# Fitting a minibinder to an Iodobacter acetyltransferase

How do you hold a surface where greasy and polar side chains sit side by side? Covering the greasy ones also takes water from their neighbors, which then need new partners. That is the problem at this site, built mostly of strands and loops, on a GNAT family acetyltransferase from Iodobacter. Every structure and binding effect here is inferred by computation rather than observed.

The target sequence: MNENTVHIVEAILADAQIIHKMQLESFKDLLGRYQDFELSPGAEPIDRFIARMTQANSTYFLIYFGTVLAGAIRIQKNIKEEVCRISPVFILPEYRNKGISQKVFEIIERKYKPRNGWQLDTILEEAGNCYLYEKLGYKKTGKIDFIKDGMHIVRYQKNA

The starting 64-residue binder: MKKKKISDEDLERFFELYAKLRKEGELTKEEADEILSIINKYPEIFEKHREHFGPIFNGKLKIK

The two are predicted to dock like this:
Amino acid sequence: MNENTVHIVEAILADAQIIHKMQLESFKDLLGRYQDFELSPGAEPIDRFIARMTQANSTYFLIYFGTVLAGAIRIQKNIKEEVCRISPVFILPEYRNKGISQKVFEIIERKYKPRNGWQLDTILEEAGNCYLYEKLGYKKTGKIDFIKDGMHIVRYQKNA
Amino acid sequence: MKKKKISDEDLERFFELYAKLRKEGELTKEEADEILSIINKYPEIFEKHREHFGPIFNGKLKIK
């Protein structure tokens, strides 16, 4: 039970290097497969990452699996539209397939409760991730961005 | 060497105090004694994952 418990902790600026390192590790395989060097979180420079980390209405949380730092999630609040966006969420490769993402989403959705729900974007061709979001109650909005042959970005929405 | 599994109660309390320390930069003396008591109750767990909790283990715990 306690080894499988998930906690989140709000990140501070001093966490920038460790979060960035986890991001690069977590997206390394996707970057290798799609070679989307201009778009991938796996190719993001540290200065751009810090700029995103310090944006208004942007909050990173560290994700702990028991006592292990296992990943991170960023929540962007759109106050005017009353919607929250997840961009990104990642779990280090060695801690995947343990239900961590599901528990993180449950915690975050309970914490924020935006009136108009949640949005996220993901790679259409990554069927496992798409299945996970659909299981969590997200639905495709119909917005699809062509990136390159074999790679599309789709938007998901979960209503309040 | 005796392995302990951290109890749910201690883990929840640890993260409550840890989150406060990170957000506010300091704990009260009572809170600091409590988080250190939890860490010392499970030394192999917190030693094994020391890098995951850097500020606490680098001697940067501040007390109000």
């Amino acid at each position: 039970m306690n080894e499988n418990t998930v906690h989140i902790v709000e990140a501070i600026l001093a966490d920038a290097q460790i979060i960035h390192k986890m991001q690069l590790e977590s997206f390394k395989d996707l970057l290798g497969r799609y070679q989307d060097f201009e778009l991938s979180p796996g190719a993001e420079p540290i200065d751009r990452f810090i700029a995103r980390m310090t944006q208004a209405n942007s909050t990173y949380f560290l994700i702990y699996f028991g006592t292990v730092l296992a990943g991170a999630i960023r929540i962007q609040k759109n106050i005017k539209e009353e919607v929250c966006r997840i961009s990104p969420v990642f779990i280090l490769p060695e801690y995947r397939n343990k239900g961590i993402s599901q528990k993180v989403f449950e915690i975050i959705e309970r914490k924020y409760k935006p009136r108009n729900g949640w949005q996220l974007d993901t790679i259409l061709e990554e069927a496992g991730n798409c299945y996970l979001y659909e299981k969590l109650g997200y639905k495709k909005t119909g917005k699809i961005d062509f990136i390159k042959d074999g790679m599309h970005i789709v938007r998901y929405q979960k209503n309040a | 060497m005796k392995k302990k599994k951290i109890s749910d109660e201690d883990l929840e309390r640890f993260f409550e105090l840890y989150a406060k320390l990170r957000k506010e930069g300091e704990l009260t003396k009572e809170e600091a004694d409590e988080i250190l008591s939890i860490i010392n109750k499970y030394p192999e767990i917190f030693e094994k994952h020391r890098e995951h909790f850097g500020p606490i283990f680098n001697g940067k715990l501040k007390i109000k």

In the starting model, the binder's first helix lays Leu11, Phe15 and Tyr18 across target His7, Val9 and Tyr64, while Arg22 pairs with target Asp15. Its third helix meets the region around target Thr67. Each round makes substitutions in the binder and compares the result with the parent sequence, the best design so far.

1. Would L11N+H49N hurt how this binder sticks to the target? Yes, it's predicted to hurt. In the first helix, Leu11 rests against target Asn2, His7 and Gly66, which polar Asn11 only grazes. In the third, Asn49 bonds to the backbone of target Thr67 but loses histidine's packing. Either loss could matter, and the parent stays.

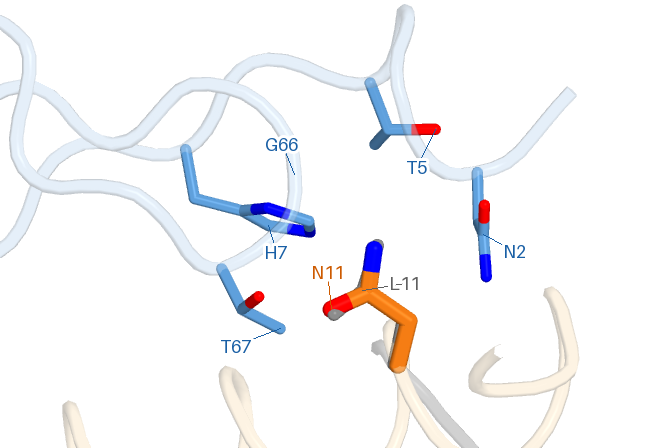
L11N near target His7 and Gly66, with the old side chain gray, the new one orange and target residues blue. These views use one predicted model apiece and draw its polar contacts as dashes; the discussion ignores those that don't recur across predictions.

2. Is this a worse binder than the parent after K5R+E12D? No, it should bind about the same. Loop residue 5 trades a salt bridge with target Glu3 for contact with target Met1. In the first helix, the shorter Asp12 packs less but still hydrogen-bonds to target His7, so either acid seems able to reach. Neither substitution is kept.

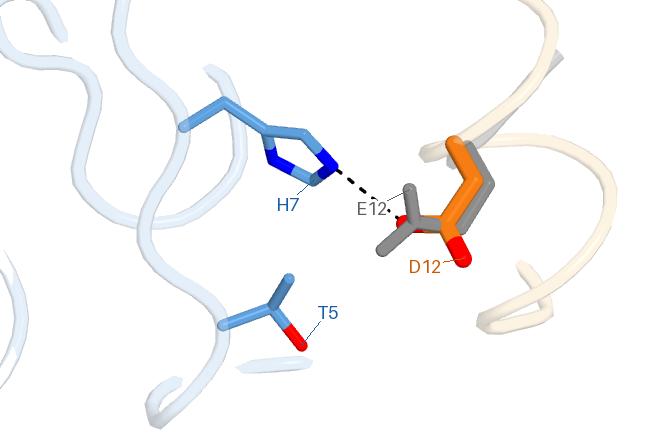
E12D beside target Thr5 and His7.

3. What does E12D+F15A+H49D do to affinity? It sharply reduces predicted affinity, leaving no reliable bound model, so the parent stands. Phe15 spans target His7, Val9 and Tyr64, which alanine's methyl group cannot do. That is a plausible cause, though Asp49 also brings a charge toward target Thr67.

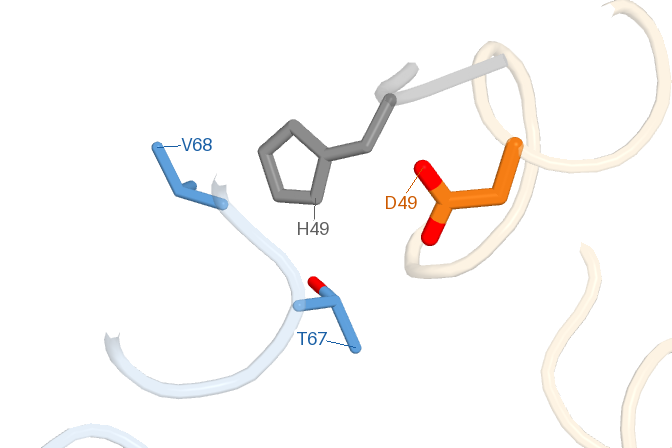
H49D laid onto the parent's pose, near target Thr67 and Val68.

4. Before E12D+H49N goes on the order sheet, does it hurt binding? No, it's predicted to help, and this becomes the parent sequence. Both smaller side chains keep their hydrogen bonds, Asp12 to target His7 and Asn49 to target Thr67. Some packing disappears, so the contacts don't explain the gain. In hindsight, L11N looks the likelier problem in round 1.

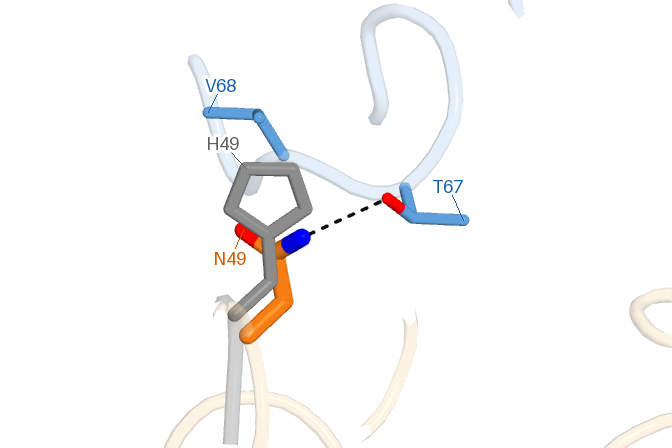
H49N beside target Thr67 and Val68.

5. Would K5Y+D8Y weaken the binder's grip? Yes, the prediction is weaker binding, and both are dropped. Tyr5 settles against target Met1 and Glu3, while Tyr8, in the first helix, touches target Asn2 and Thr5 but loses aspartate's hydrogen bond to the latter. Aromatic bulk may gain little against this polar end of the target chain.

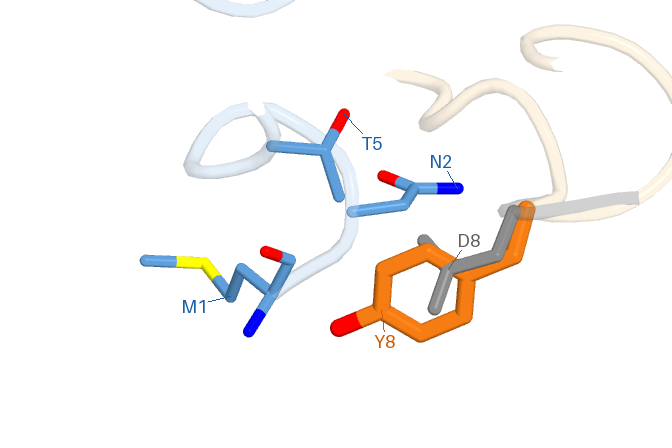
D8Y near target Met1, Asn2 and Thr5.

6. Is the binder worse after D8N+R22Y+H52L? Yes, it's predicted to be far worse, with no trustworthy placement, and the parent remains. Tyrosine cannot reproduce Arg22's salt bridge with target Asp15. Meanwhile, residue 8 loses its charge near target Thr5, and third-helix residue 52 loses its polar ring beside target Leu69. The blame can't be divided.

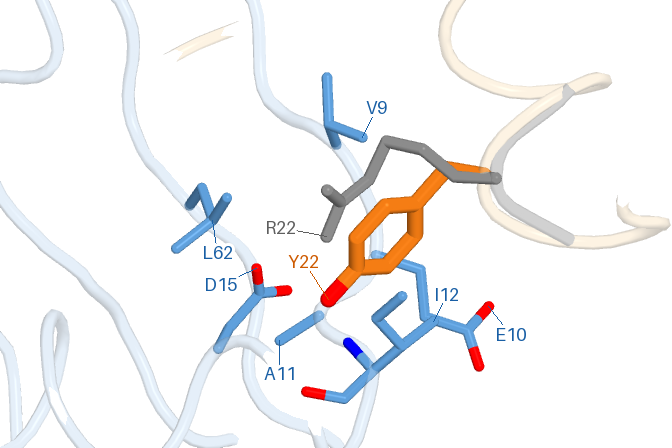
R22Y laid onto the parent's pose, near target Val9, Ile12 and Asp15.

7. What does I45V+N49A do to affinity? It lowers it in the model, so neither is kept. Both third-helix positions face target Thr67. Val45 still packs there, but Ala49 gives up asparagine's hydrogen bond and hardly reaches it. Leaving the threonine without that partner is a likely cost.

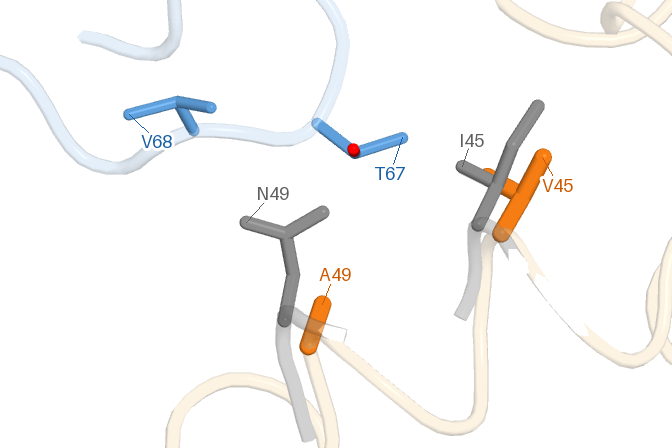
N49A and I45V beside target Thr67 and Val68.

8. Before ordering A19H+H52I, should we expect binding to suffer? Yes, severely: no convincing complex is predicted, and the parent is unchanged. Ala19, in the first helix, just brushes target Val9, where histidine may not fit. Isoleucine also replaces the flat, polar His52 with a branched hydrocarbon beside target Leu69. Either could be responsible.

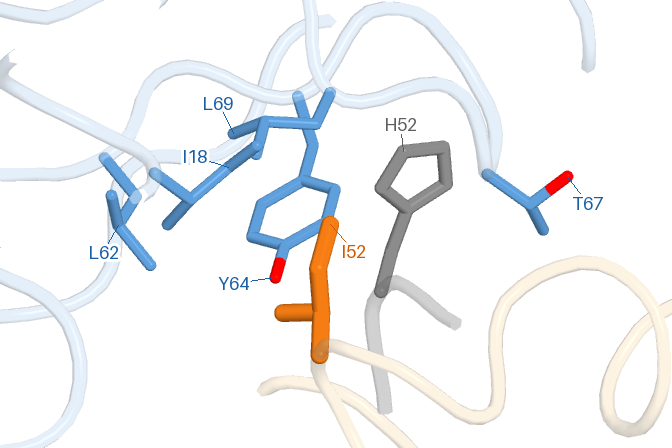
H52I near target Tyr64, Thr67 and Leu69.

9. Would Y18F+H52N+P55E hurt binding? No, it should help, and all three carry forward. Phe18, lacking tyrosine's hydroxyl, touches target Val9 as well as Tyr64, a sensible match for a greasy patch. Asn52 swaps packing on target Leu69 for a hydrogen bond to the backbone of target Thr67. Loop residue Glu55 lands near the like charge of target Asp15, so the set may succeed despite it.

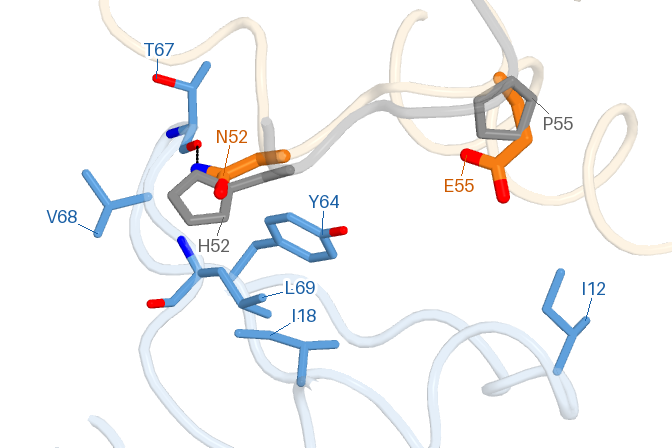
H52N and P55E, with target Ile12, Tyr64, Thr67 and Leu69.

10. Is the binder worse after D8P? No, it's expected to bind better, making this the new parent sequence. Asp8 by now only skims target Thr5, and Pro8 only skims target Asn4, though binder Leu11 gains packing against target Thr5. Proline often suits the beginning of a helix, so it may help by steadying the binder's shape.

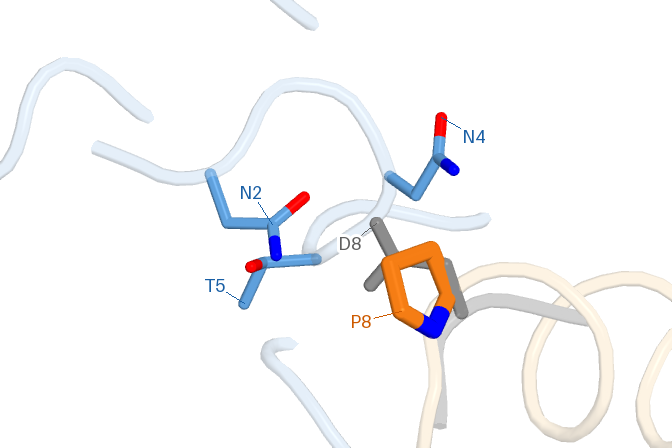
D8P near target Asn2, Asn4 and Thr5.

11. What does L11Y+F53T do to affinity? Predicted affinity falls steeply, with no dependable docking, and both are discarded. Tyrosine may be too large for Leu11's place against target Thr5, His7 and Gly66. Threonine, in turn, removes the loop's Phe53 ring from target Tyr64 and Thr67. Crowding and lost coverage are both plausible.

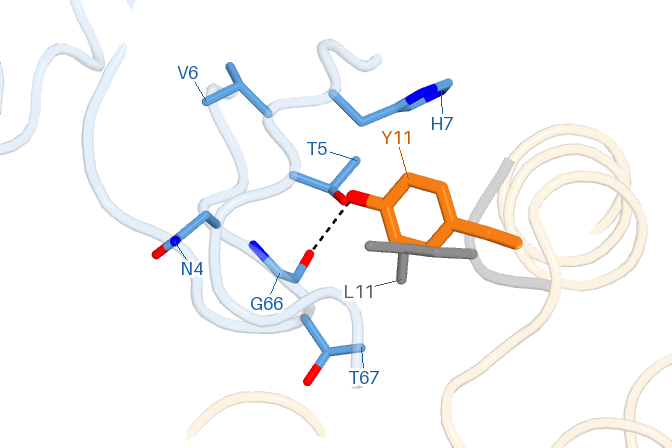
L11Y near target Thr5, His7 and Gly66.

12. Before F18Q+R22E goes on order, does it harm binding? Yes, the predicted harm is large, and no credible complex forms. Glutamine puts a polar amide where Phe18 covers target Val9 and Tyr64. Glutamate replaces Arg22's attraction to target Asp15 with likely repulsion. The parent stays.

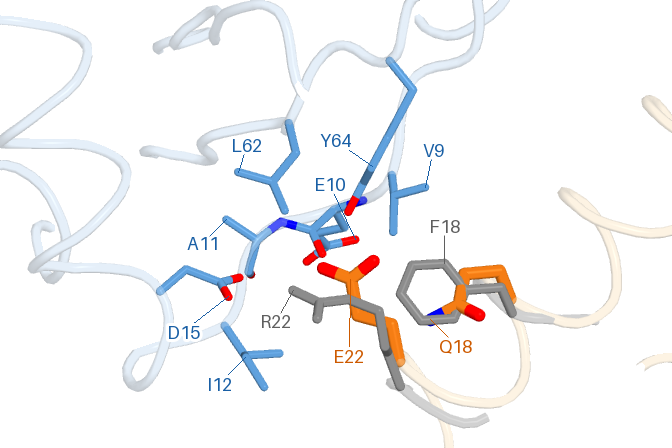
R22E and F18Q laid onto the parent's pose, near target Val9, Asp15 and Tyr64.

13. Would F15I+F18W+R22A loosen the binder's hold? Yes, it's predicted to hurt badly, leaving the binding mode uncertain, so none is kept. Positions 15 and 18 remain hydrophobic but change shape over target Val9 and Tyr64. Alanine also strips away Arg22's reach to target Ile12 and Asp15, so this cannot show whether the ring changes alone are tolerated.

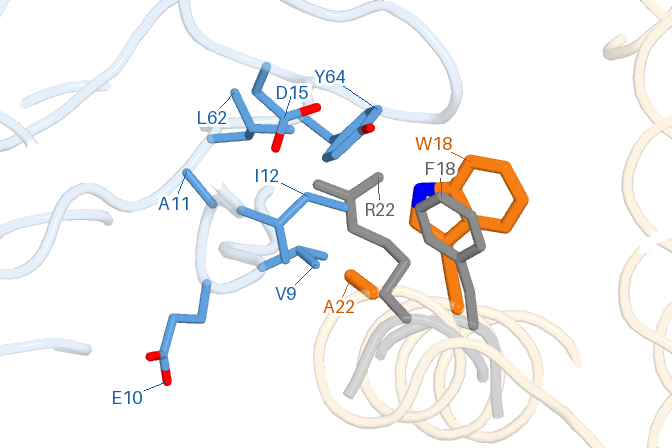
F18W and R22A laid onto the parent's pose, near target Val9, Asp15 and Tyr64.

14. Is the binder worse after R22V alone? Yes, far worse by prediction, with no settled position on the target, and the parent is retained. Arginine packs against target Ile12 while pairing with target Asp15, whereas short, nonpolar valine offers that acid nothing. A change at 22 is enough by itself, so this position could also account for rounds 6, 12 and 13.

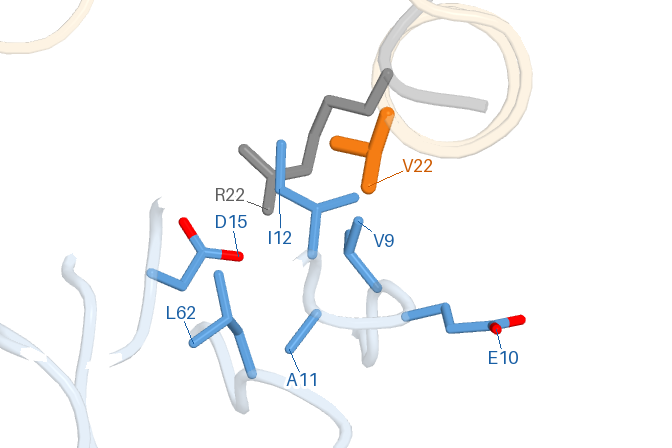
R22V laid onto the parent's pose, near target Ile12 and Asp15.

15. What does R22H+N58D do to affinity? It raises predicted affinity, and both join the parent sequence. His22 replaces the salt bridge with a hydrogen bond to target Asp15 and lies against target Val9 and Ile12. Binder Ala19 now packs on target Val9, and binder Lys23 pairs with target Glu10, though Phe18 leaves target Tyr64. Loop residue 58 makes no lasting contact before or after, which points toward histidine without isolating it.

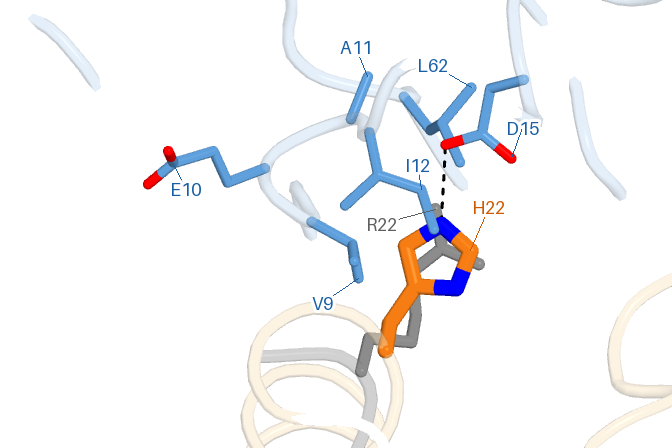
R22H among target Val9, Glu10, Ile12 and Asp15.

16. Before we order N49R+N52H, does binding suffer? Yes, it's expected to suffer greatly, so both asparagines stay. Arg49 packs against target Thr67 and Val68, and His52 against target Leu69, but both hydrogen bonds to target Thr67 vanish. Packing seems a poor replacement here. Earlier parents carried His52, which casts more suspicion on arginine.

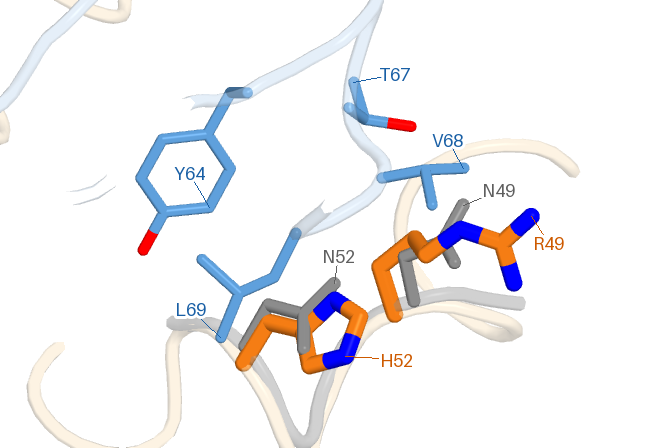
N52H and N49R near target Thr67, Val68 and Leu69.

17. Would A19L hurt how the binder sticks? Yes, the predicted loss is large, with no reliable bound arrangement, and alanine stays. Ala19 already sits against target Val9, so leucine probably pushes the helix away. Crowding would also fit the histidine tried here in round 8.

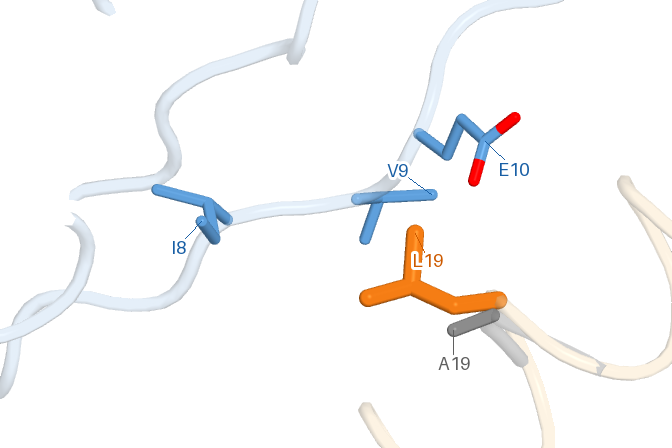
A19L laid onto the parent's pose, near target Ile8, Val9 and Glu10.

The best design comes from round 15 and carries D8P+E12D+Y18F+R22H+H49N+H52N+P55E+N58D. It is predicted to bind far better than the starting design, with a confidently modelled interface.

Its sequence: MKKKKISPEDLDRFFELFAKLHKEGELTKEEADEILSIINKYPEIFEKNRENFGEIFDGKLKIK

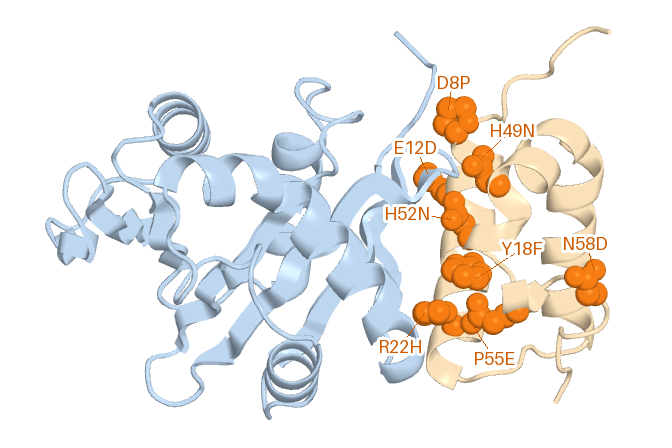
The final complex, with the target pale blue, the binder pale orange and side chains that differ from the start as orange spheres.

So what does this target want? The predictions favor hydrophobic cover over target His7, Val9 and Tyr64, supplied by binder Leu11, Phe15, Phe18 and Phe53, with a small alanine at 19. Binder position 22 does best with histidine or arginine, which can both pack on target Ile12 and partner target Asp15. Binder Asp12 and Lys23 answer target His7 and Glu10. Around target Thr67, the models favor compact hydrogen-bonding asparagines at binder positions 49 and 52, with packing from Ile45 and Phe46. Proline suits binder position 8.

The clearest things to avoid, each tested alone, are leucine at 19 and valine at 22. Less directly, the predictions argue against an acid facing target Asp15 from position 22, removing the central aromatic rings, and giving up the hydrogen bonds to target Thr67.